Client: What is the target, and where does the binder sit?

Consultant: It is a PKD domain of human polycystin-1. A 92-residue minibinder pairs its second strand with an exposed target strand and lays its second helix over the neighboring side chains. These structures are modeled, so every effect on binding is a prediction, not a measurement.

Client: The target sequence is: GWLMVAASPNPAAVNTSVTLSAELAGGSGVVYTWSLEEGLSWETSEPFTTHSFPTPGLHLVTMTAGNPLGSANATVEVDVQVPVSGL

The starting binder is: MLEEYDKEALERFKGENVYRVIFKKKLLDKIQTHLVSLIKEMGLKKIRALIFEEEDFFVLYIAQPDEEIAKKIIEKIKEEFKDEGLEIKKVQ

Predicted starting complex, target first:
């Protein structure tokens, strides 16, 4: 099987909602754990969640998909930027 | 539906102090940001949160092994969002 995590939009503007989504080959009763920020463990029953990143730079988000029989993780790099202004 | 969410949270966070926070969807970003700031402010290793989406609101469960830390987190959330109509309950 395979496991992937994606972020959209990516690149993303600071303080703008980013959808994080998981894709996996299979599994039932899955709980998704998202490492949104240092120390924050954000868990969902759906294979997606949203987050707004407050600082520019490259942010690594690790998603762990798990059920009683096992778990697997994948990481996505979200490129967060400050939009060009003055134009 | 709260009964089912409560049961799932208690099973997921077995042995921890679990609080339920219900809030309007527009507050999601502010709630997430506040939790991150609390981790830094209070020197916490981790905050575990399980969230469920409803049509007009979110149901969020926050877990901590230490009761005094859990109560402090909830007190700070209550103060930060005091005019926003949060519904907070200790689940166990």
């Amino acid at each position: 099987g395979w496991l992937m995590v994606a972020a959209s939009p990516n690149p993303a503007a600071v303080n703008t909602s980013v959808t994080l989504s998981a894709e996996l080959a299979g599994g039932s009763g899955v709980v998704y754990t998202w490492s949104l920020e240092e120390g924050l463990s954000w868990e969902t029953s759906e294979p997606f969640t949203t987050h707004s990143f407050p600082t520019p730079g490259l942010h690594l988000v690790t998603m762990t998909a798990g059920n009683p029989l096992g778990s697997a993780n994948a990481t996505v790099e979200v490129d967060v930027q400050v939009p060009v202004s003055g134009l | 539906m709260l009964e089912e969410y409560d049961k799932e949270a208690l099973e997921r966070f077995k042995g921890e102090n679990v609080y339920r926070v219900i809030f309007k969807k527009k507050l999601l970003d502010k709630i997430q940001t506040h939790l991150v700031s609390l981790i830094k402010e209070m020197g916490l290793k981790k905050i575990r949160a399980l969230i469920f989406e409803e049509e007009d609101f979110f149901v969020l469960y926050i877990a901590q092994p230490d009761e005094e830390i859990a109560k402090k987190i909830i007190e700070k959330i209550k103060e930060e969002f005091k005019d926003e109509g949060l519904e907070i309950k200790k689940v166990q």

What does I39H/I51M/L60I do to the binder?

Consultant: Ile39, in the second helix, touches target Gly39 and Leu40, while strand residues Ile51 and Leu60 touch target Trp42. Predicted affinity is lower. Met51 and Ile60 still meet the tryptophan, but His39 loses target Leu40, which may weaken the hydrophobic seal.

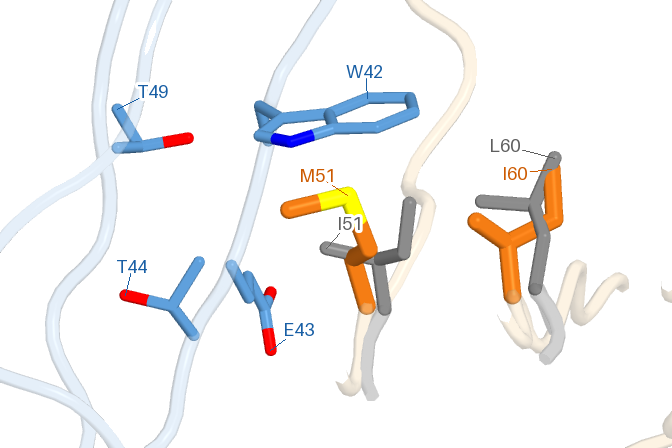
I51M and L60I near target Trp42 and Thr44, with old side chains gray, new ones orange and target residues blue. Dashes in these pictures mark polar contacts in a single prediction; the text follows the consensus of the predictions, so the two can differ.

Client: And I39L/K45I/K46N? Besides Ile39, it replaces loop residues Lys45, which grazes target Gly39, and Lys46, which rests against target Ser41.

Consultant: Computed binding goes down sharply. Leu39 keeps both partners, while Asn46 loses the serine. That small change does not readily explain so large a drop.

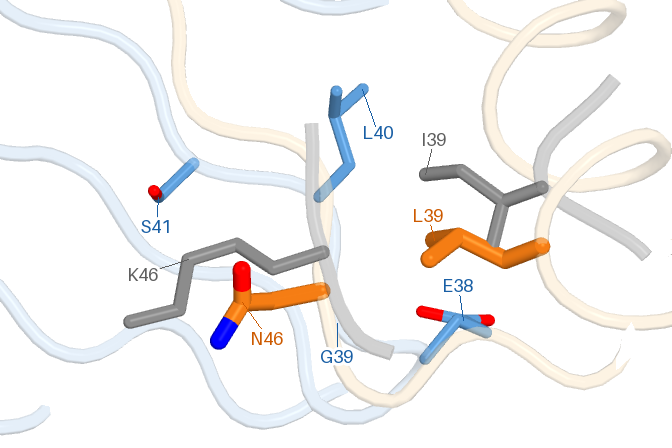
I39L and K46N beside target Gly39, Leu40 and Ser41.

Client: What about R12M/D29K/I47R? On the target, first-helix Arg12 meets Val31 and Thr33 and salt-bridges Glu43, second-helix Asp29 hydrogen-bonds Ser52, and strand residue Ile47 covers Leu40.

Consultant: This variant is predicted to be very damaging, with no reliable bound arrangement. Lost polar links or a charge beside the target's leucine could be responsible.

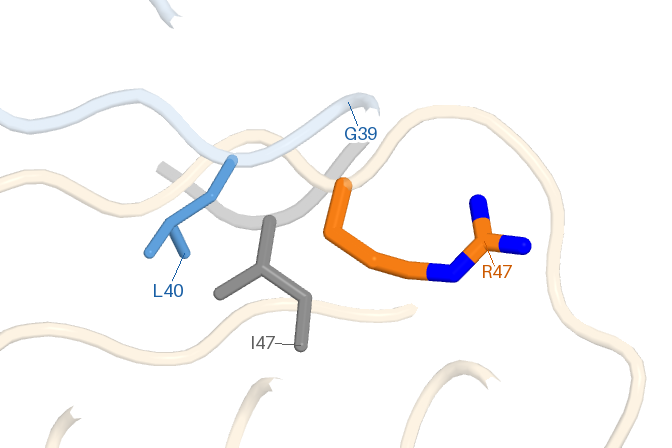
I47R beside target Gly39 and Leu40.

Client: How does E8I/L50K/I51L fare? Glu8 hydrogen-bonds target Ser45, Leu50 touches target Glu43, and Ile51 meets target Trp42.

Consultant: Predicted affinity is about the same, so the starting design stays. Ile8 has no lasting contact, Lys50 forms a salt bridge with the glutamate, and Leu51 keeps the tryptophan. The effects may be small or may cancel.

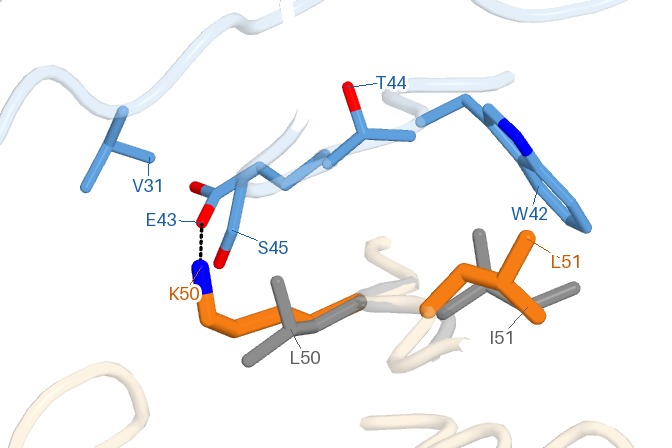
I51L and L50K near target Trp42 and Glu43.

Client: And D29H/Q32L/A49S? Asp29 bonds to target Ser52. Helix residue Gln32 hydrogen-bonds the target's His51 and Thr50 backbone and, like strand residue Ala49, touches target Trp42.

Consultant: It is expected to be a much weaker binder, and its placement is uncertain. Leucine cannot make glutamine's side-chain hydrogen bonds, and serine may suit the ring poorly, but neither is tested alone.

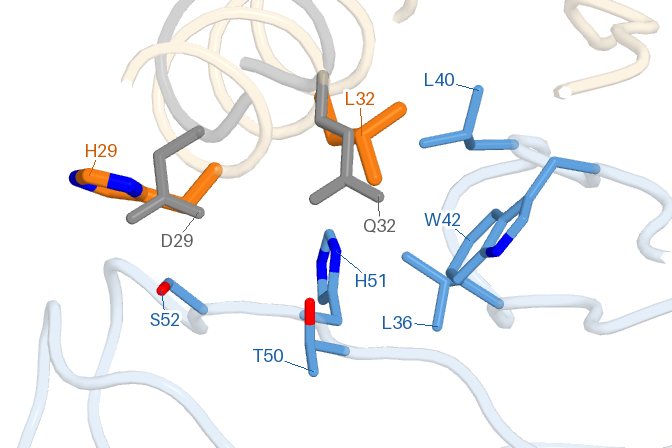
Q32L and D29H near target Trp42, His51 and Ser52.

Client: What of E8T/R12S/K46M, where the old partners include target Ser45, Glu43 and Ser41, respectively?

Consultant: The predicted effect is strongly negative. Thr8 loses contact, Ser12 only brushes the glutamate, and Met46 shifts to target Gly39. Losing arginine's reach and charge is a plausible cause.

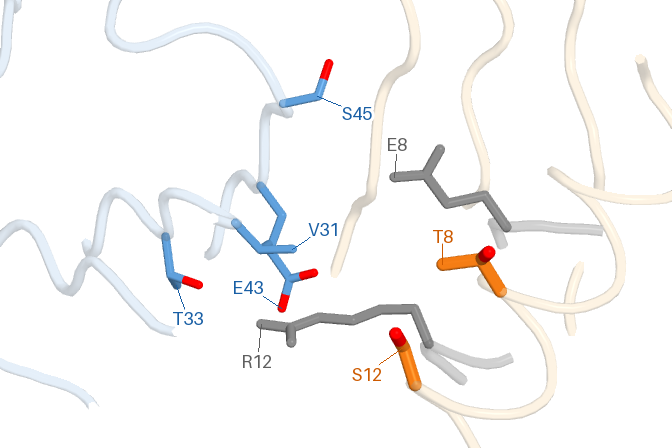
R12S and E8T near target Val31, Thr33, Glu43 and Ser45.

Client: What does I51F do alone? Ile51 lies against target Trp42, with its backbone bonded to target Glu43.

Consultant: Predicted affinity is far lower, and no dependable complex emerges. A rigid aromatic ring is probably too bulky beside the tryptophan.

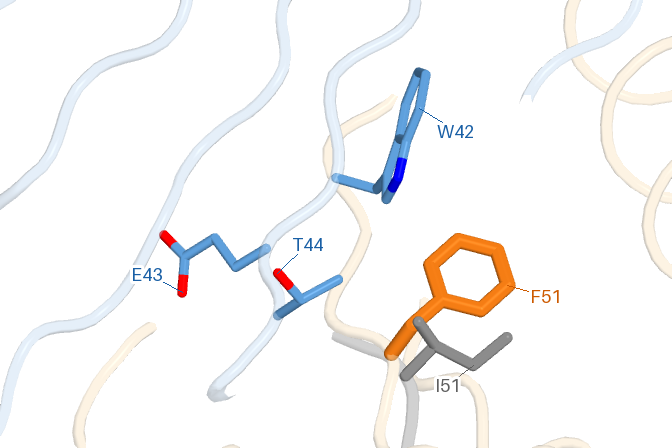
I51F beside target Trp42, Glu43 and Thr44.

Client: And Q32S/K45Q/K46Q? Gln32 links target Trp42, Thr50 and His51, and the lysines lie by target Gly39 and Ser41.

Consultant: Computed binding falls steeply. Ser32 keeps only the histidine bond, and Gln46 moves to the glycine. Serine seems too short to span this site, though the loop replacements may contribute.

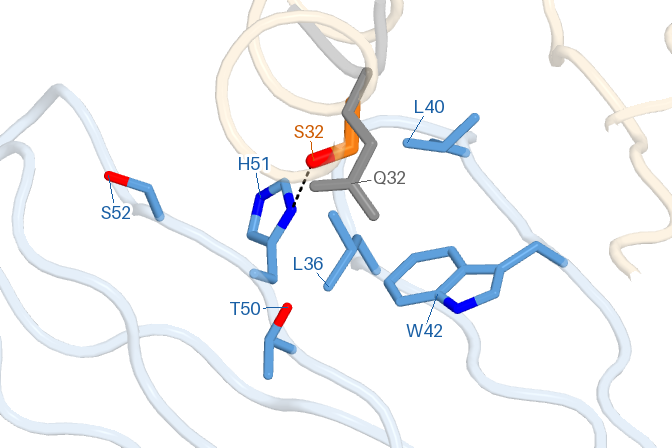
Q32S near target Trp42, Thr50 and His51.

Client: E8K reverses the charge of the residue bonded to target Ser45. What happens?

Consultant: It is predicted to be tolerated, with no real gain, and is not kept. Lys8 has no steady partner, suggesting that this hydrogen bond matters little.

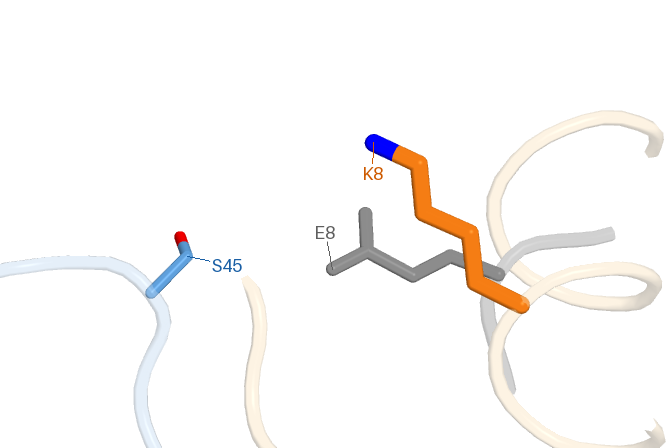
E8K near target Ser45.

Client: And Q32K, replacing the glutamine that meets target Trp42, Thr50 and His51?

Consultant: Predicted affinity is higher, making this the best design so far. Lys32 lies against target Leu40, Trp42 and His51 and retains the bond to the target's Thr50 backbone. Its long carbon chain likely suits the hydrophobic surface, while its amine can donate to a carbonyl. Binder Asp29 also gains bonds to target Ser17 and Thr50.

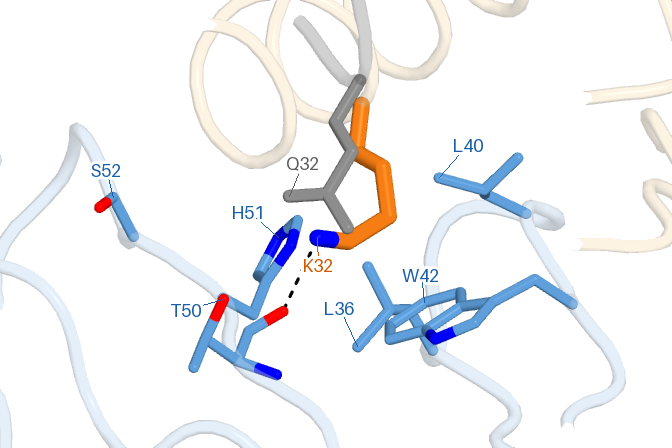
Q32K among target Leu40, Trp42, Thr50 and His51.

Client: From that design, what does K32M/I47N/R48N do? Lys32 has those contacts, Ile47 covers target Leu40, and Arg48 skims target Ser41 and Glu43.

Consultant: The variant is expected to bind far more weakly, and it cannot be placed with confidence. Methionine lacks the amine and asparagine offers the leucine little hydrophobic surface, so either could matter.

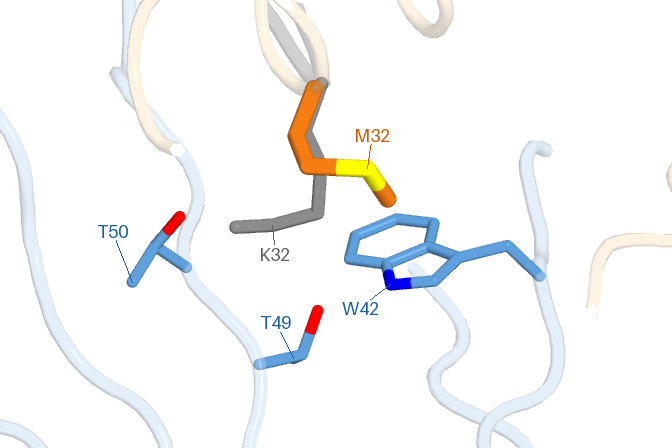
K32M near target Trp42, Thr49 and Thr50, with the old binder overlaid on the new pose.

Client: How about L28Y/D29N/I39H? On the target, Leu28 grazes Thr50, Asp29 bonds to Ser17, Thr50, His51 and Ser52, and Ile39 touches Gly39 and Leu40.

Consultant: The predicted effect is negative. Tyr28 adds hydrogen bonds to target Trp42, Thr49 and Thr50, but Asn29 hardly reaches target Ser52, and His39 again loses the leucine. The losses apparently outweigh the gains.

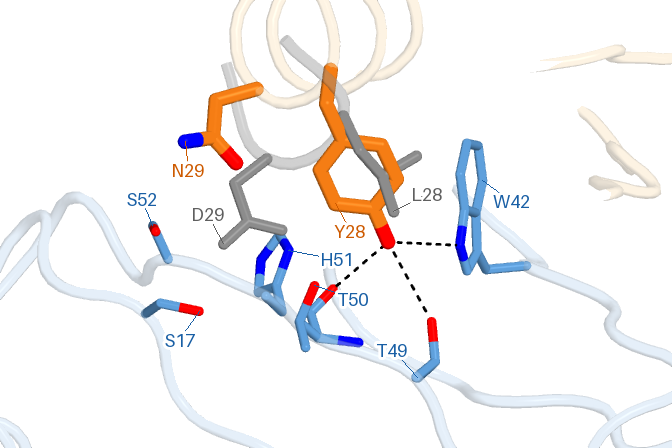
D29N and L28Y near target Trp42, Thr49, Thr50 and Ser52.

Client: And K32I/R48H/I51R? Lys32 and Ile51 both meet target Trp42, while Arg48 lies loosely by target Glu43.

Consultant: Computed binding goes down a long way. His48 bonds to the glutamate and Arg51 to target Thr49 and Thr50, yet Ile32 touches only target Leu40. The new bonds may not repay losing the lysine and placing a bulky charge at position 51.

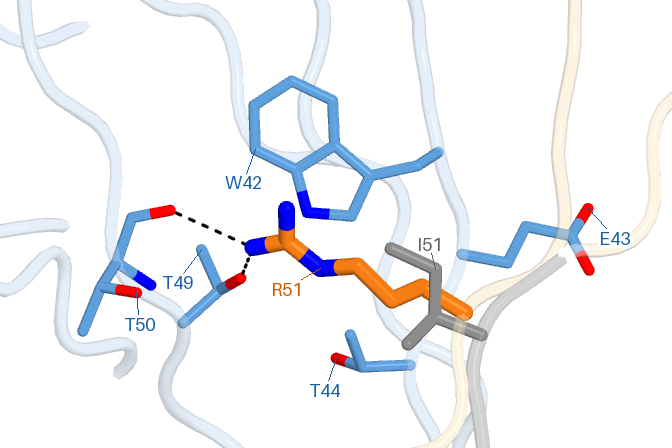
I51R near target Trp42, Thr49 and Thr50.

Client: What about T33N/I47L/L50K? On the target, Thr33 bonds to the Ser52 backbone and touches Pro54, Ile47 covers Leu40, and Leu50 meets Glu43.

Consultant: This is predicted to be advantageous and becomes the best design so far. Asn33 keeps those contacts and adds a hydrogen bond to target His51, as does binder Lys32. Leu47 preserves the packing and strand pairing, and Lys50 salt-bridges the glutamate. The polar links may explain the gain, but no replacement is isolated.

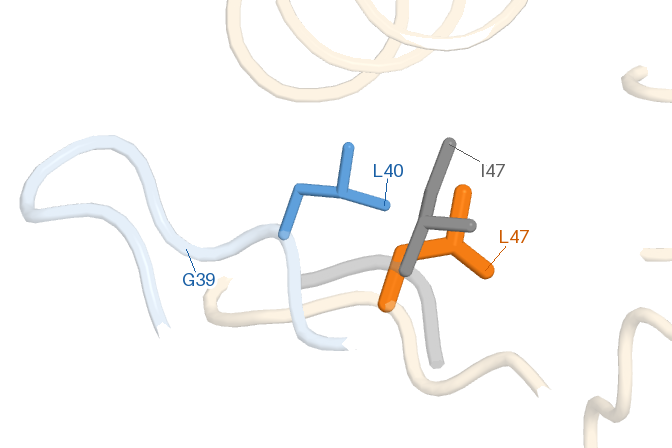
I47L beside target Gly39 and Leu40.

Client: From there, what does D29S/L47W/I51N do? Asp29 holds target His51 and Ser52, Leu47 covers target Leu40, and Ile51 meets target Trp42.

Consultant: Predicted affinity is much lower, with no trustworthy pose to inspect. Tryptophan might crowd the paired strands, asparagine removes hydrophobic cover, and serine may fall short of aspartate's partners.

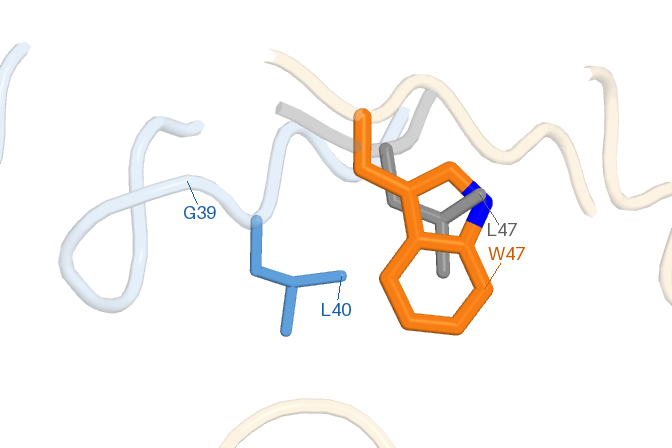
L47W beside target Gly39 and Leu40.

Client: And L10R/F23L/I51L? Leu10 and Phe23 make no lasting target contact, while Ile51 touches target Trp42.

Consultant: Computed binding goes up slightly, and all three replacements are kept. Leu51 holds the tryptophan and also reaches target Thr44, perhaps fitting more snugly. Arg10 and Leu23 remain off the interface, though indirect effects are possible.

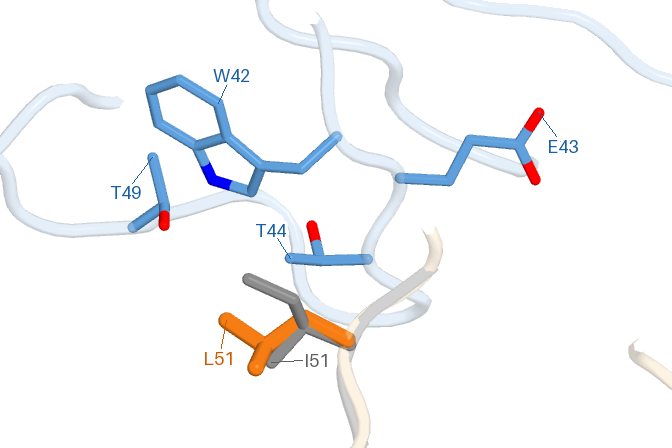
I51L near target Trp42 and Thr44.

Client: Which design is best overall?

Consultant: The one carrying L10R/F23L/Q32K/T33N/I47L/L50K/I51L, which is expected to be a far stronger binder than the start.

Its sequence is: MLEEYDKEARERFKGENVYRVILKKKLLDKIKNHLVSLIKEMGLKKLRAKLFEEEDFFVLYIAQPDEEIAKKIIEKIKEEFKDEGLEIKKVQ

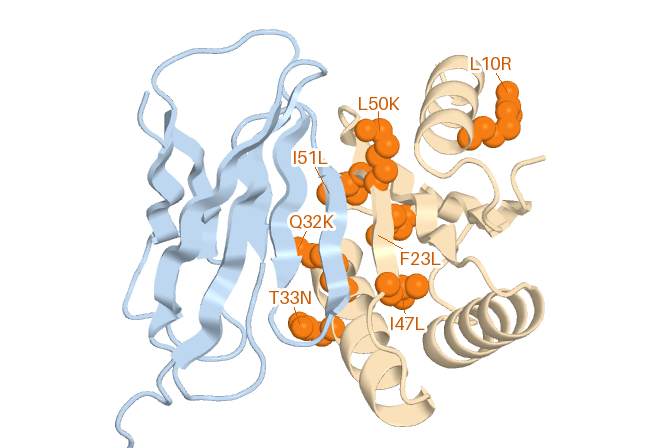
The final complex, with the target pale blue, the binder pale orange and side chains that differ from the start as orange spheres.

Client: So what does this target want from a binder?

Consultant: The predictions favor a strand whose positions 47, 49 and 51 pair with the backbone of target Gly39, Ser41 and Glu43. Leucine or isoleucine at 47 and 51, with alanine between, covers target Leu40 and Trp42, and binder Leu35, Val36 and Ile39 close around that leucine.

Lysine at binder position 32 has the clearest support, combining a long hydrophobic stem with a polar tip. Around this core, the predictions favor Asp29 and Asn33 facing target His51 and Ser52, and Arg12 and Lys50 offering positive charge to target Glu43. Binder position 8 appears permissive.

They disfavor phenylalanine at 51. Judging only from combined replacements, they also disfavor polar or bulky residues at 47, polar ones at 51, short or purely hydrophobic ones at 32, histidine at 39, and giving up binder Arg12 or Asp29.